# Editing a helical minibinder against a DUF6974 protein

This site asks a binder to cover greasy side chains while also satisfying nearby charges and exposed backbone groups, which must give up water as the interface closes. The target is a DUF6974 domain-containing protein from Rhodobacterales, and the binder is a 66-residue minibinder. All structures and outcomes here come from computation, and none has experimental confirmation.

Target sequence: MDSINAKLVSYTVMDLSTEAELEFFISYWEKYASEYVSLLKTKGLIRWRLNRIWNKEGKFTLSQIYEYRDAEAFKECQALMDEHFEKEEHRKFFSKINVILTTSRAITLLDSDELNLS

Starting binder: GINLEEFKVKFRERWKVKAKEDGAENITRLEIFFFMKQVANEEGADVTAEEIYKYLDEFIEELKQQ

Backbone model:
């Protein structure tokens, strides 16, 4: 299996303690996602999504999905993420919430864009 | 609850497990920050966000020297 040269995916589930914290975190991404995603796309991010999980009552959960061109893009984007979140304005925003992150990292085995569809 | 120095000890114990499971090189600065907050909450640590960010900066620098 040629996993090192395959597209990579990071899938993160983000659990917050309250609806107010969830809405605050969503507002962060509404404000900064364009800048953030544009930065990552310079180094091989293919796709980014932020989802609100709707079918878990009593839970305040988002997910983020990052698709990367390859392993090199994944590594270079990590450095850009660190640079972005190091800035004081982002630190101040994140100081106000508690998020439990559960991240899975995967290689893409099948992609509908690469299939022969009738 | 526990104080800042006790928190640092607990965090390093928890970090060894997380770094082994996820691969330390795959964990971003922001992921470490929220993991520190998670550990602080779970251990009942009496620490502020500013104290956590200061420790995060120190911890990241230590990781770069490994």
């Amino acid at each position: 299996m040629d996993s090192i040269n395959a597209k990579l995916v990071s899938y993160t589930v983000m659990d917050l303690s309250t609806e107010a914290e969830l809405e605050f975190f969503i507002s962060y991404w509404e404000k900064y996602a364009s800048e953030y995603v544009s930065l990552l796309k310079t180094k091989g991010l293919i796709r980014w999504r932020l989802n609100r999980i709707w079918n878990k009552e009593g839970k305040f959960t988002l997910s983020q999905i990052y698709e990367y061109r390859d392993a090199e893009a994944f590594k270079e984007c990590q450095a850009l993420m660190d640079e972005h979140f190091e800035k004081e304005e982002h630190r101040k925003f994140f100081s106000k919430i508690n998020v439990i992150l559960t991240t899975s990292r995967a290689i893409t085995l099948l992609d509908s864009d690469e299939l022969n569809l009738s | 609850g526990i104080n800042l120095e006790e928190f640092k000890v607990k965090f390093r114990e928890r970090w060894k497990v997380k770094a082994k499971e996820d691969g330390a090189e795959n964990i971003t600065r922001l992921e470490i920050f929220f993991f520190m907050k998670q550990v602080a909450n779970e251990e009942g640590a009496d620490v502020t966000a500013e104290e956590i960010y200061k420790y995060l900066d120190e911890f990241i620098e230590e990781l770069k020297q490994q």

The binder's second helix lies across target F85, F94, V99 and L101. The preceding loop reaches target F74, Q78 and R105, and the third helix faces target R91 and S95. Each candidate is compared with the parent sequence, meaning the best design so far, and every edit is in the binder.

## L30→V and F34→Q

The L30→V, F34→Q variant looks like a worse binder than the parent sequence, which stays in place. V30 still touches target F85 and F94. Q34 hydrogen-bonds to the backbone of target F94 and V99, but gives up the ring's packing against F94 and I97. Polar bonds may be poor compensation in this greasy patch, although the shorter valine could also contribute.

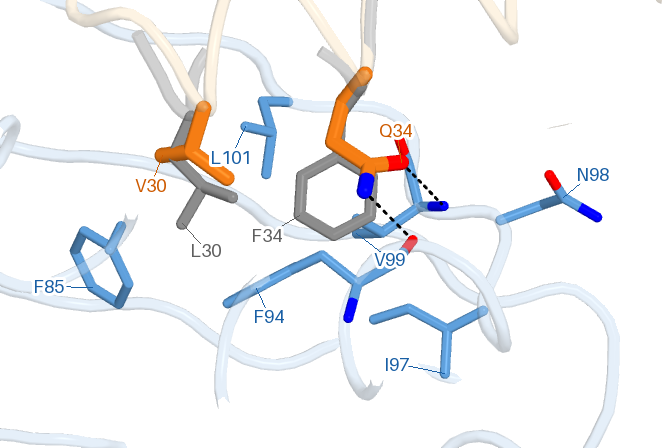
F34→Q and L30→V near target F85, F94, V99 and L101, with old side chains in gray, new ones in orange and target residues in blue. Throughout, dashed lines are the polar contacts of just the one model drawn; the text counts only contacts that most of the models share.

## N26→S and K37→F

Probably, N26→S with K37→F leaves the binder holding the target far less tightly, and neither edit is kept. The model finds no reliable placement for this candidate. In the parent, N26 rests against target F74 and R105, while K37 hydrogen-bonds to the backbone of target F94, S95 and I97. Phenylalanine cannot donate those bonds, and serine offers less surface.

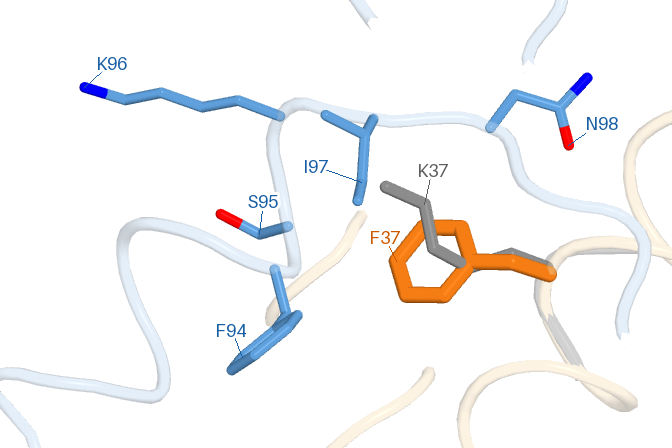
K37→F beside target F94, S95, I97 and N98.

## L30→V and F33→I

Computed for L30→V with F33→I: weaker binding, so the parent stands. Both original side chains lie against target F94. Now V30 reaches only target F85, and I33 has no stable contact. Side chains that branch close to the backbone seem to leave F94 poorly covered, and they also suit a helix less well than leucine does.

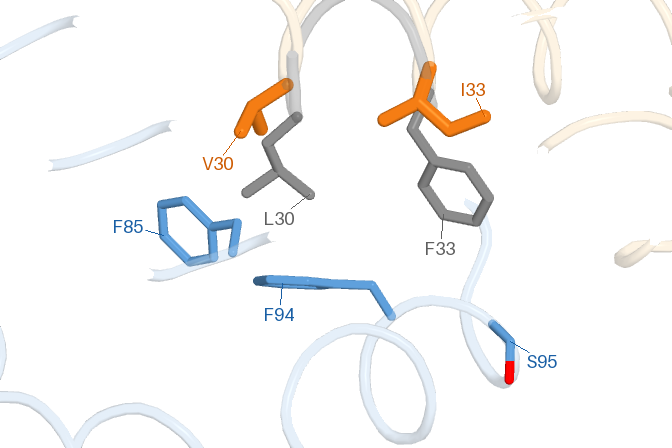
L30→V and F33→I with target F85, F94 and S95.

## E31→D and N41→F

With E31→D and N41→F, the candidate looks like a much worse binder and is set aside. Its position on the target is too uncertain for new contacts to be read. The parent's E31 touches target L101, hydrogen-bonds to T103 and forms a salt bridge with R105, while binder N41 hydrogen-bonds to target N98. Aspartate shortens the first side chain, and phenylalanine removes the second's polar group.

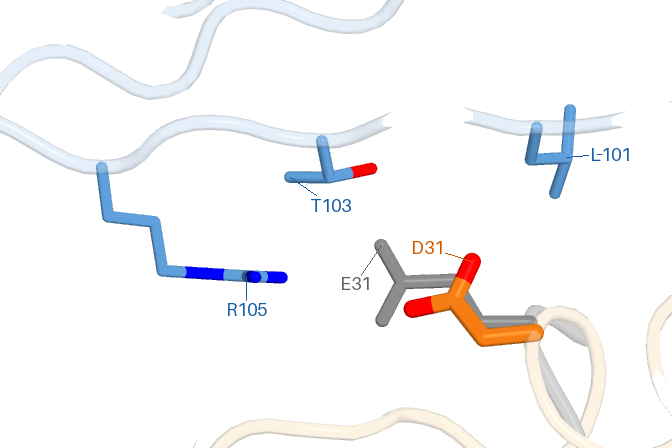
E31→D near target L101, T103 and R105.

## N26→F and R29→K

N26→F with R29→K probably tightens binding, and this candidate becomes the parent sequence. F26 keeps the backbone hydrogen bonds to target Q78 and R105 and sets a ring against target F74 and R105, both plausible partners for an aromatic face. K29 retains its contacts with target D82 and adds a salt bridge to E86. Either edit could supply the gain.

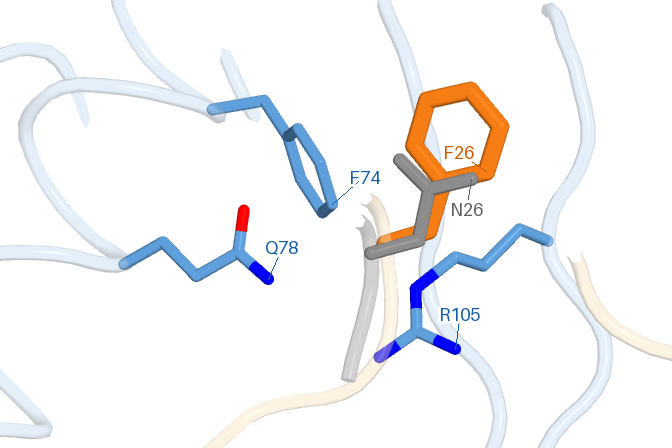
N26→F among target F74, Q78 and R105.

## E25→Y, T28→K and A49→Q

The prediction for E25→Y, T28→K and A49→Q is much weaker binding, and all are dropped. E25 only grazes target Q78, whereas Y25 leans on target K75. K28 adds target M81 to the threonine's contact with Q78, and Q49 meets target S95 as alanine does. These contacts do not explain the loss.

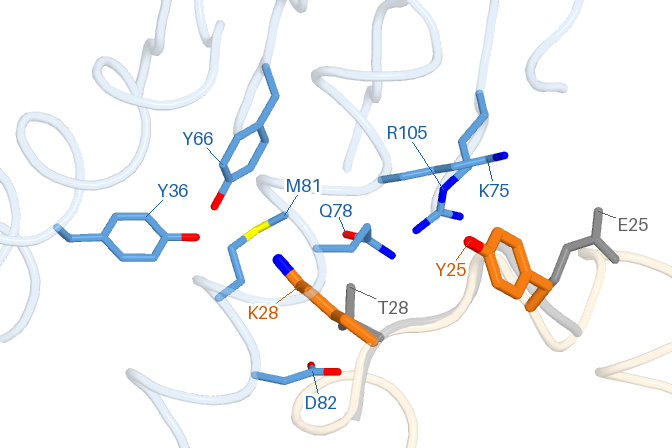
T28→K and E25→Y near target K75, Q78, M81 and D82.

## F33→W and N41→G

The F33→W, N41→G variant appears to be a far poorer binder than the parent, which is retained. W33 keeps target F94 and also reaches S95, while binder A49 loses its hold on that serine. Position 41 has no stable contact in either this parent or the candidate. The larger ring may crowd its neighbors, or glycine may loosen the helix.

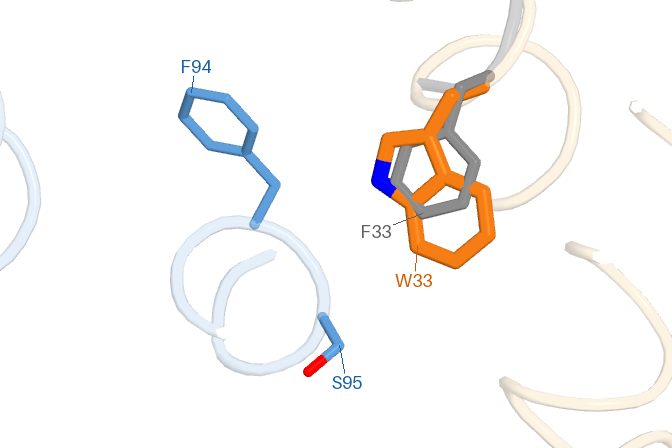
F33→W against target F94 and S95.

## E31→R, Q38→M and Y53→D

Probably, E31→R, Q38→M and Y53→D together loosen binding, so none carries forward. R31 hydrogen-bonds to target T12 and T103, but puts a positive charge where glutamate pairs with target R105. M38 touches target I100 just as glutamine does. D53 forms a salt bridge with target R91 and gives up the tyrosine's packing there. The new polar contacts apparently fail to repay these changes.

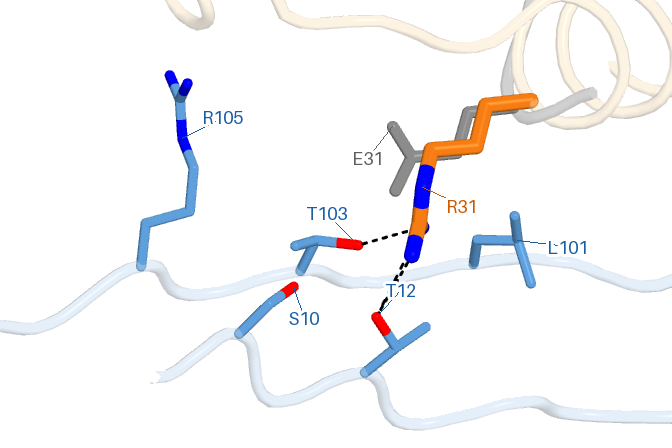
E31→R near target T12, L101, T103 and R105.

## K29→R, E31→R and Y53→F

Computed for K29→R, E31→R and Y53→F: much weaker binding, leaving the parent unchanged. R29 reproduces the lysine's contacts. R31 again trades the salt bridge with target R105 for contact with T12. F53 lies against target R91 and S95 but lacks the hydroxyl that bonds to the R91 backbone. Charge reversal at 31 is a suspect shared with the previous candidate, though it is never tested alone.

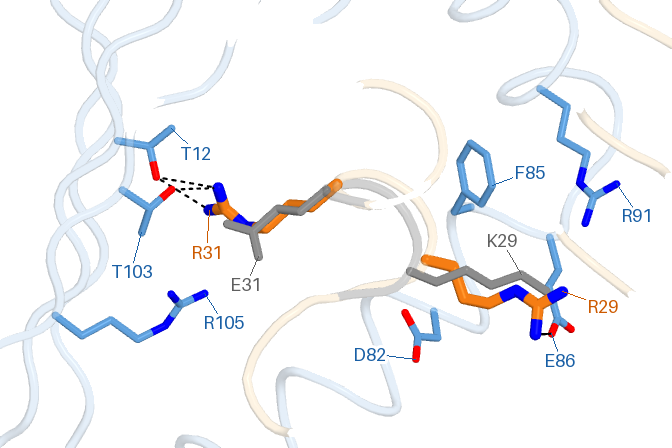
K29→R and E31→R with target T12, D82, E86, T103 and R105.

## F33→L and Y53→M

The F33→L, Y53→M variant looks like neither a better nor a worse binder, and the parent is kept. L33 holds target F94 and adds F85. M53 loses the hydrogen bond to the target R91 backbone but packs against R91 and S95. Neither position seems to require a ring, provided the replacement still covers its partner.

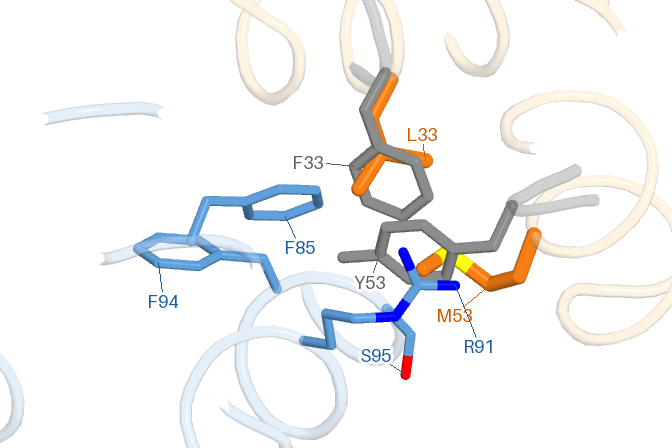
Y53→M and F33→L beside target F85, R91, F94 and S95.

## K29→H and Y53→W

K29→H with Y53→W probably makes the binder grip more tightly, and both edits enter the parent sequence. H29 gives up the salt bridge to target E86, adds a side-chain hydrogen bond to D82, and no longer holds a positive charge close to R91. W53 packs against target R91 and hydrogen-bonds to S95 in place of the R91 backbone. Indole suits this spot chemically, with a broad face for arginine and an NH for serine.

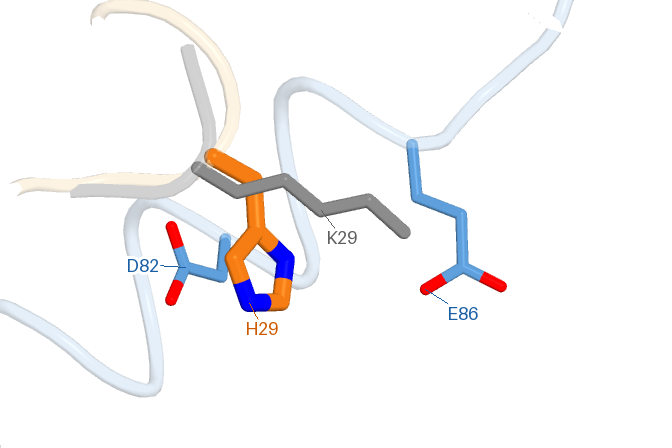
K29→H next to target D82 and E86.

## N3→T, K10→R and F34→L

Tighter binding is computed for N3→T, K10→R and F34→L, making this the new parent sequence. Positions 3 and 10 have no lasting contact with the target before or after. L34 lets go of target I97 but keeps F94, V99 and L101. Elsewhere, binder T28 reaches target M81 and binder K37 bonds to target N98. Leucine may let the helix seat better while keeping the patch nonpolar, though the distant edits could act through the fold.

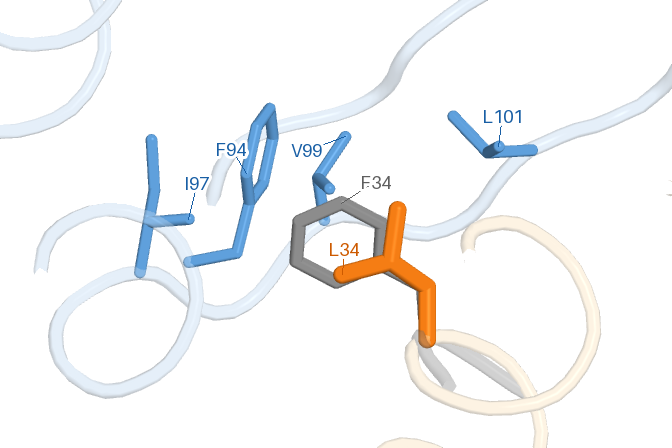
F34→L among target F94, I97, V99 and L101.

## I27→F and E31→D

The I27→F, E31→D variant looks about as good a binder as the parent and is not adopted. Either side chain at 27 only brushes target Q78. D31 loses the hydrogen bond to target T103 and the salt bridge to R105, with little apparent cost. Those bonds seem dispensable here, which casts suspicion on N41→F in the earlier pairing, although that parent was different.

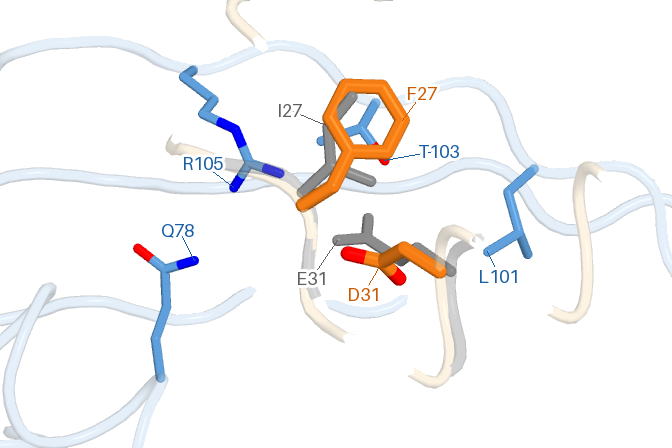
E31→D and I27→F near target Q78, L101, T103 and R105.

## H29→K and W53→Q

Probably, H29→K with W53→Q leaves binding far weaker, so the parent remains. K29 recovers the salt bridge to target E86, along with its closeness to the like-charged R91. Q53 makes only glancing contact with target R91 and loses the tryptophan's hydrogen bond to S95. Binder A49 also comes away from that serine, suggesting a looser fit of the third helix.

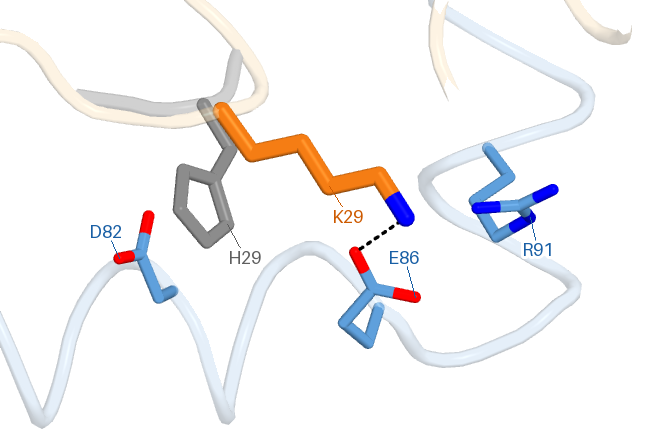
H29→K with target D82, E86 and R91.

## H29→K and A49→P

Computed for H29→K with A49→P: essentially unaltered binding, and no change of parent. K29 makes the same contacts as in the previous candidate, and P49 touches target S95 as alanine does. Unless proline hides a penalty, lysine is acceptable at 29, which points to W53→Q as the main cause of the preceding loss.

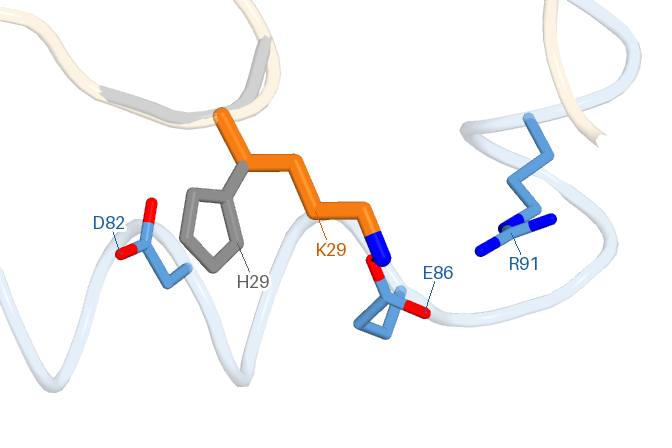
H29→K near target D82, E86 and R91.

## I27→Q and L30→A

The I27→Q, L30→A variant looks like a far worse binder and is discarded. No dependable arrangement of the complex emerges. In the parent, I27 hardly meets the target, whereas L30 spans target F85 and F94. Alanine is probably too short to cover those rings, consistent with the valine candidates, although glutamine at 27 might also disturb the binder's own packing.

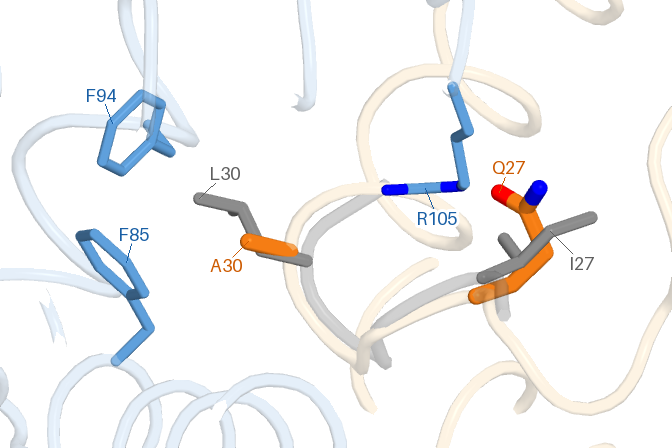
L30→A and I27→Q laid onto the parent's pose, with target F85, F94 and R105.

## E31→P and N41→Y

E31→P with N41→Y probably weakens binding greatly, and neither is retained. P31 touches target L101 but loses the bonds to T103 and R105, and Y41 loses the hydrogen bond to target N98. Since aspartate forfeits the same bonds at 31 with little effect, proline's strain on the helix or the loss of asparagine is the likelier cause.

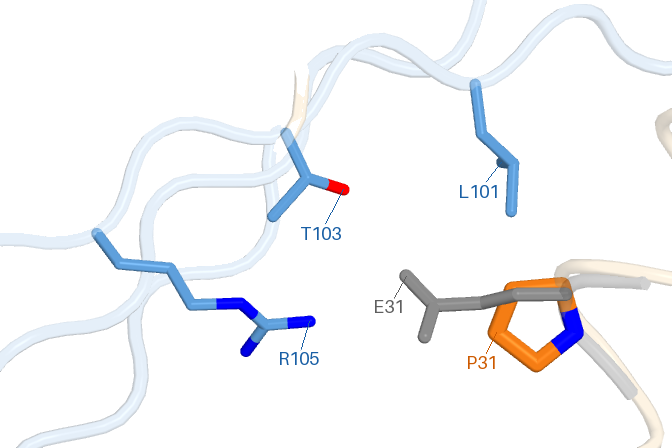
E31→P beside target L101, T103 and R105.

## K37→G and D57→E

Much weaker binding is predicted for K37→G with D57→E, so the parent holds. E57 preserves the salt bridge to target R91. G37 loses the lysine's hydrogen bonds to target N98 and to the backbone of F94, S95 and I97. An amino group is well suited to the carbonyls exposed where a helix ends, so its removal is the more plausible cause, perhaps compounded by glycine's flexibility.

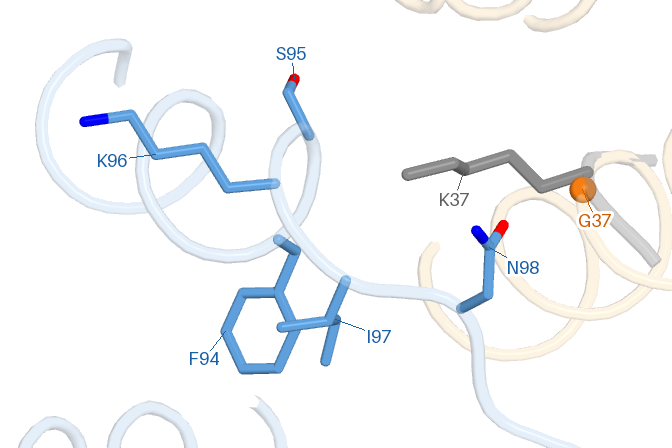
K37→G near target F94, S95, I97 and N98.

## H29→Y, A49→L and D57→L

With H29→Y, A49→L and D57→L, the candidate looks like a much poorer binder and is not kept. Y29 extends its packing from target D82 to F85 and E86, and L49 still meets target S95. L57 loses the salt bridge to target R91, and binder L34 slips off target F94. The missing charge pair or a shift caused by added bulk could each be responsible.

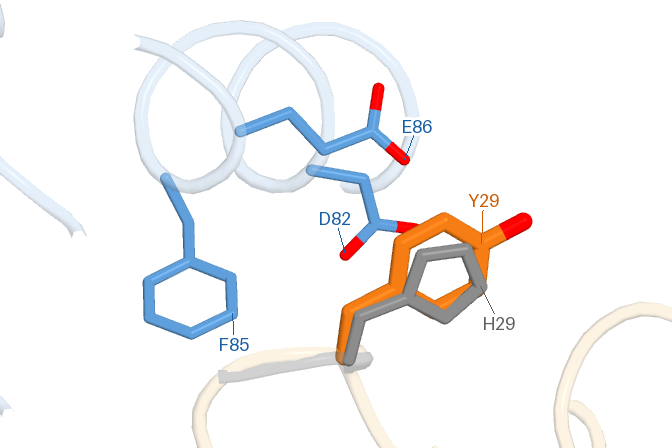
H29→Y against target D82, F85 and E86.

## The final design

The best design is the parent sequence established by N3→T, K10→R and F34→L. It also carries N26→F, R29→H (by way of lysine) and Y53→W. It is predicted to bind far better than the starting binder, with a confidently modelled interface.

Final binder: GITLEEFKVRFRERWKVKAKEDGAEFITHLEIFLFMKQVANEEGADVTAEEIWKYLDEFIEELKQQ

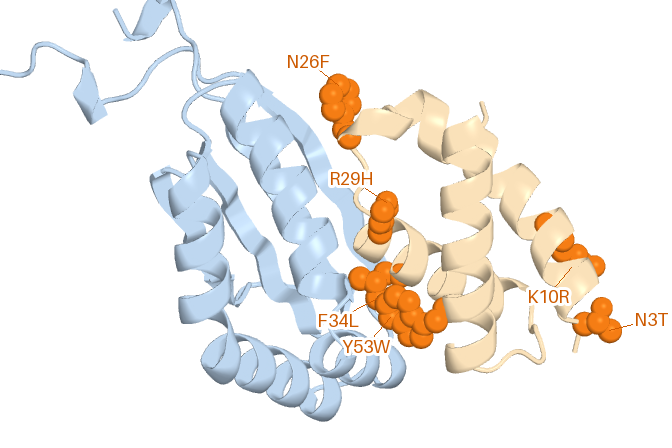
The final complex, with the target in pale blue, the binder in pale orange and side chains that differ from the start as orange spheres.

## What this target wants

Because the edits come in groups, preferences at single positions are inferences. The predictions favor a nonpolar center, with binder L30, F33 and L34 covering target F85, F94, V99 and L101. Leucine appears acceptable at 33, and phenylalanine at 26 suits target F74 and R105 at one edge.

Around this center, the predictions favor K37 for the backbone from target F94 to I97, N41 near target N98, and D57 opposite target R91. Position 53 seems to need a side chain that packs against target R91, preferably tryptophan, which also bonds to S95. Histidine or lysine serves at 29 beside target D82 and E86. An acid suits 31, though its salt bridge looks optional, and alanine or proline fits 49.

The changes to avoid, as modelled, are shortening L30, placing glutamine at 34, replacing K37 or N41, putting arginine or proline at 31, and using glutamine or aspartate at 53. Extra contacts alone are a poor guide, since several candidates touch more of the target yet are predicted to bind it less well.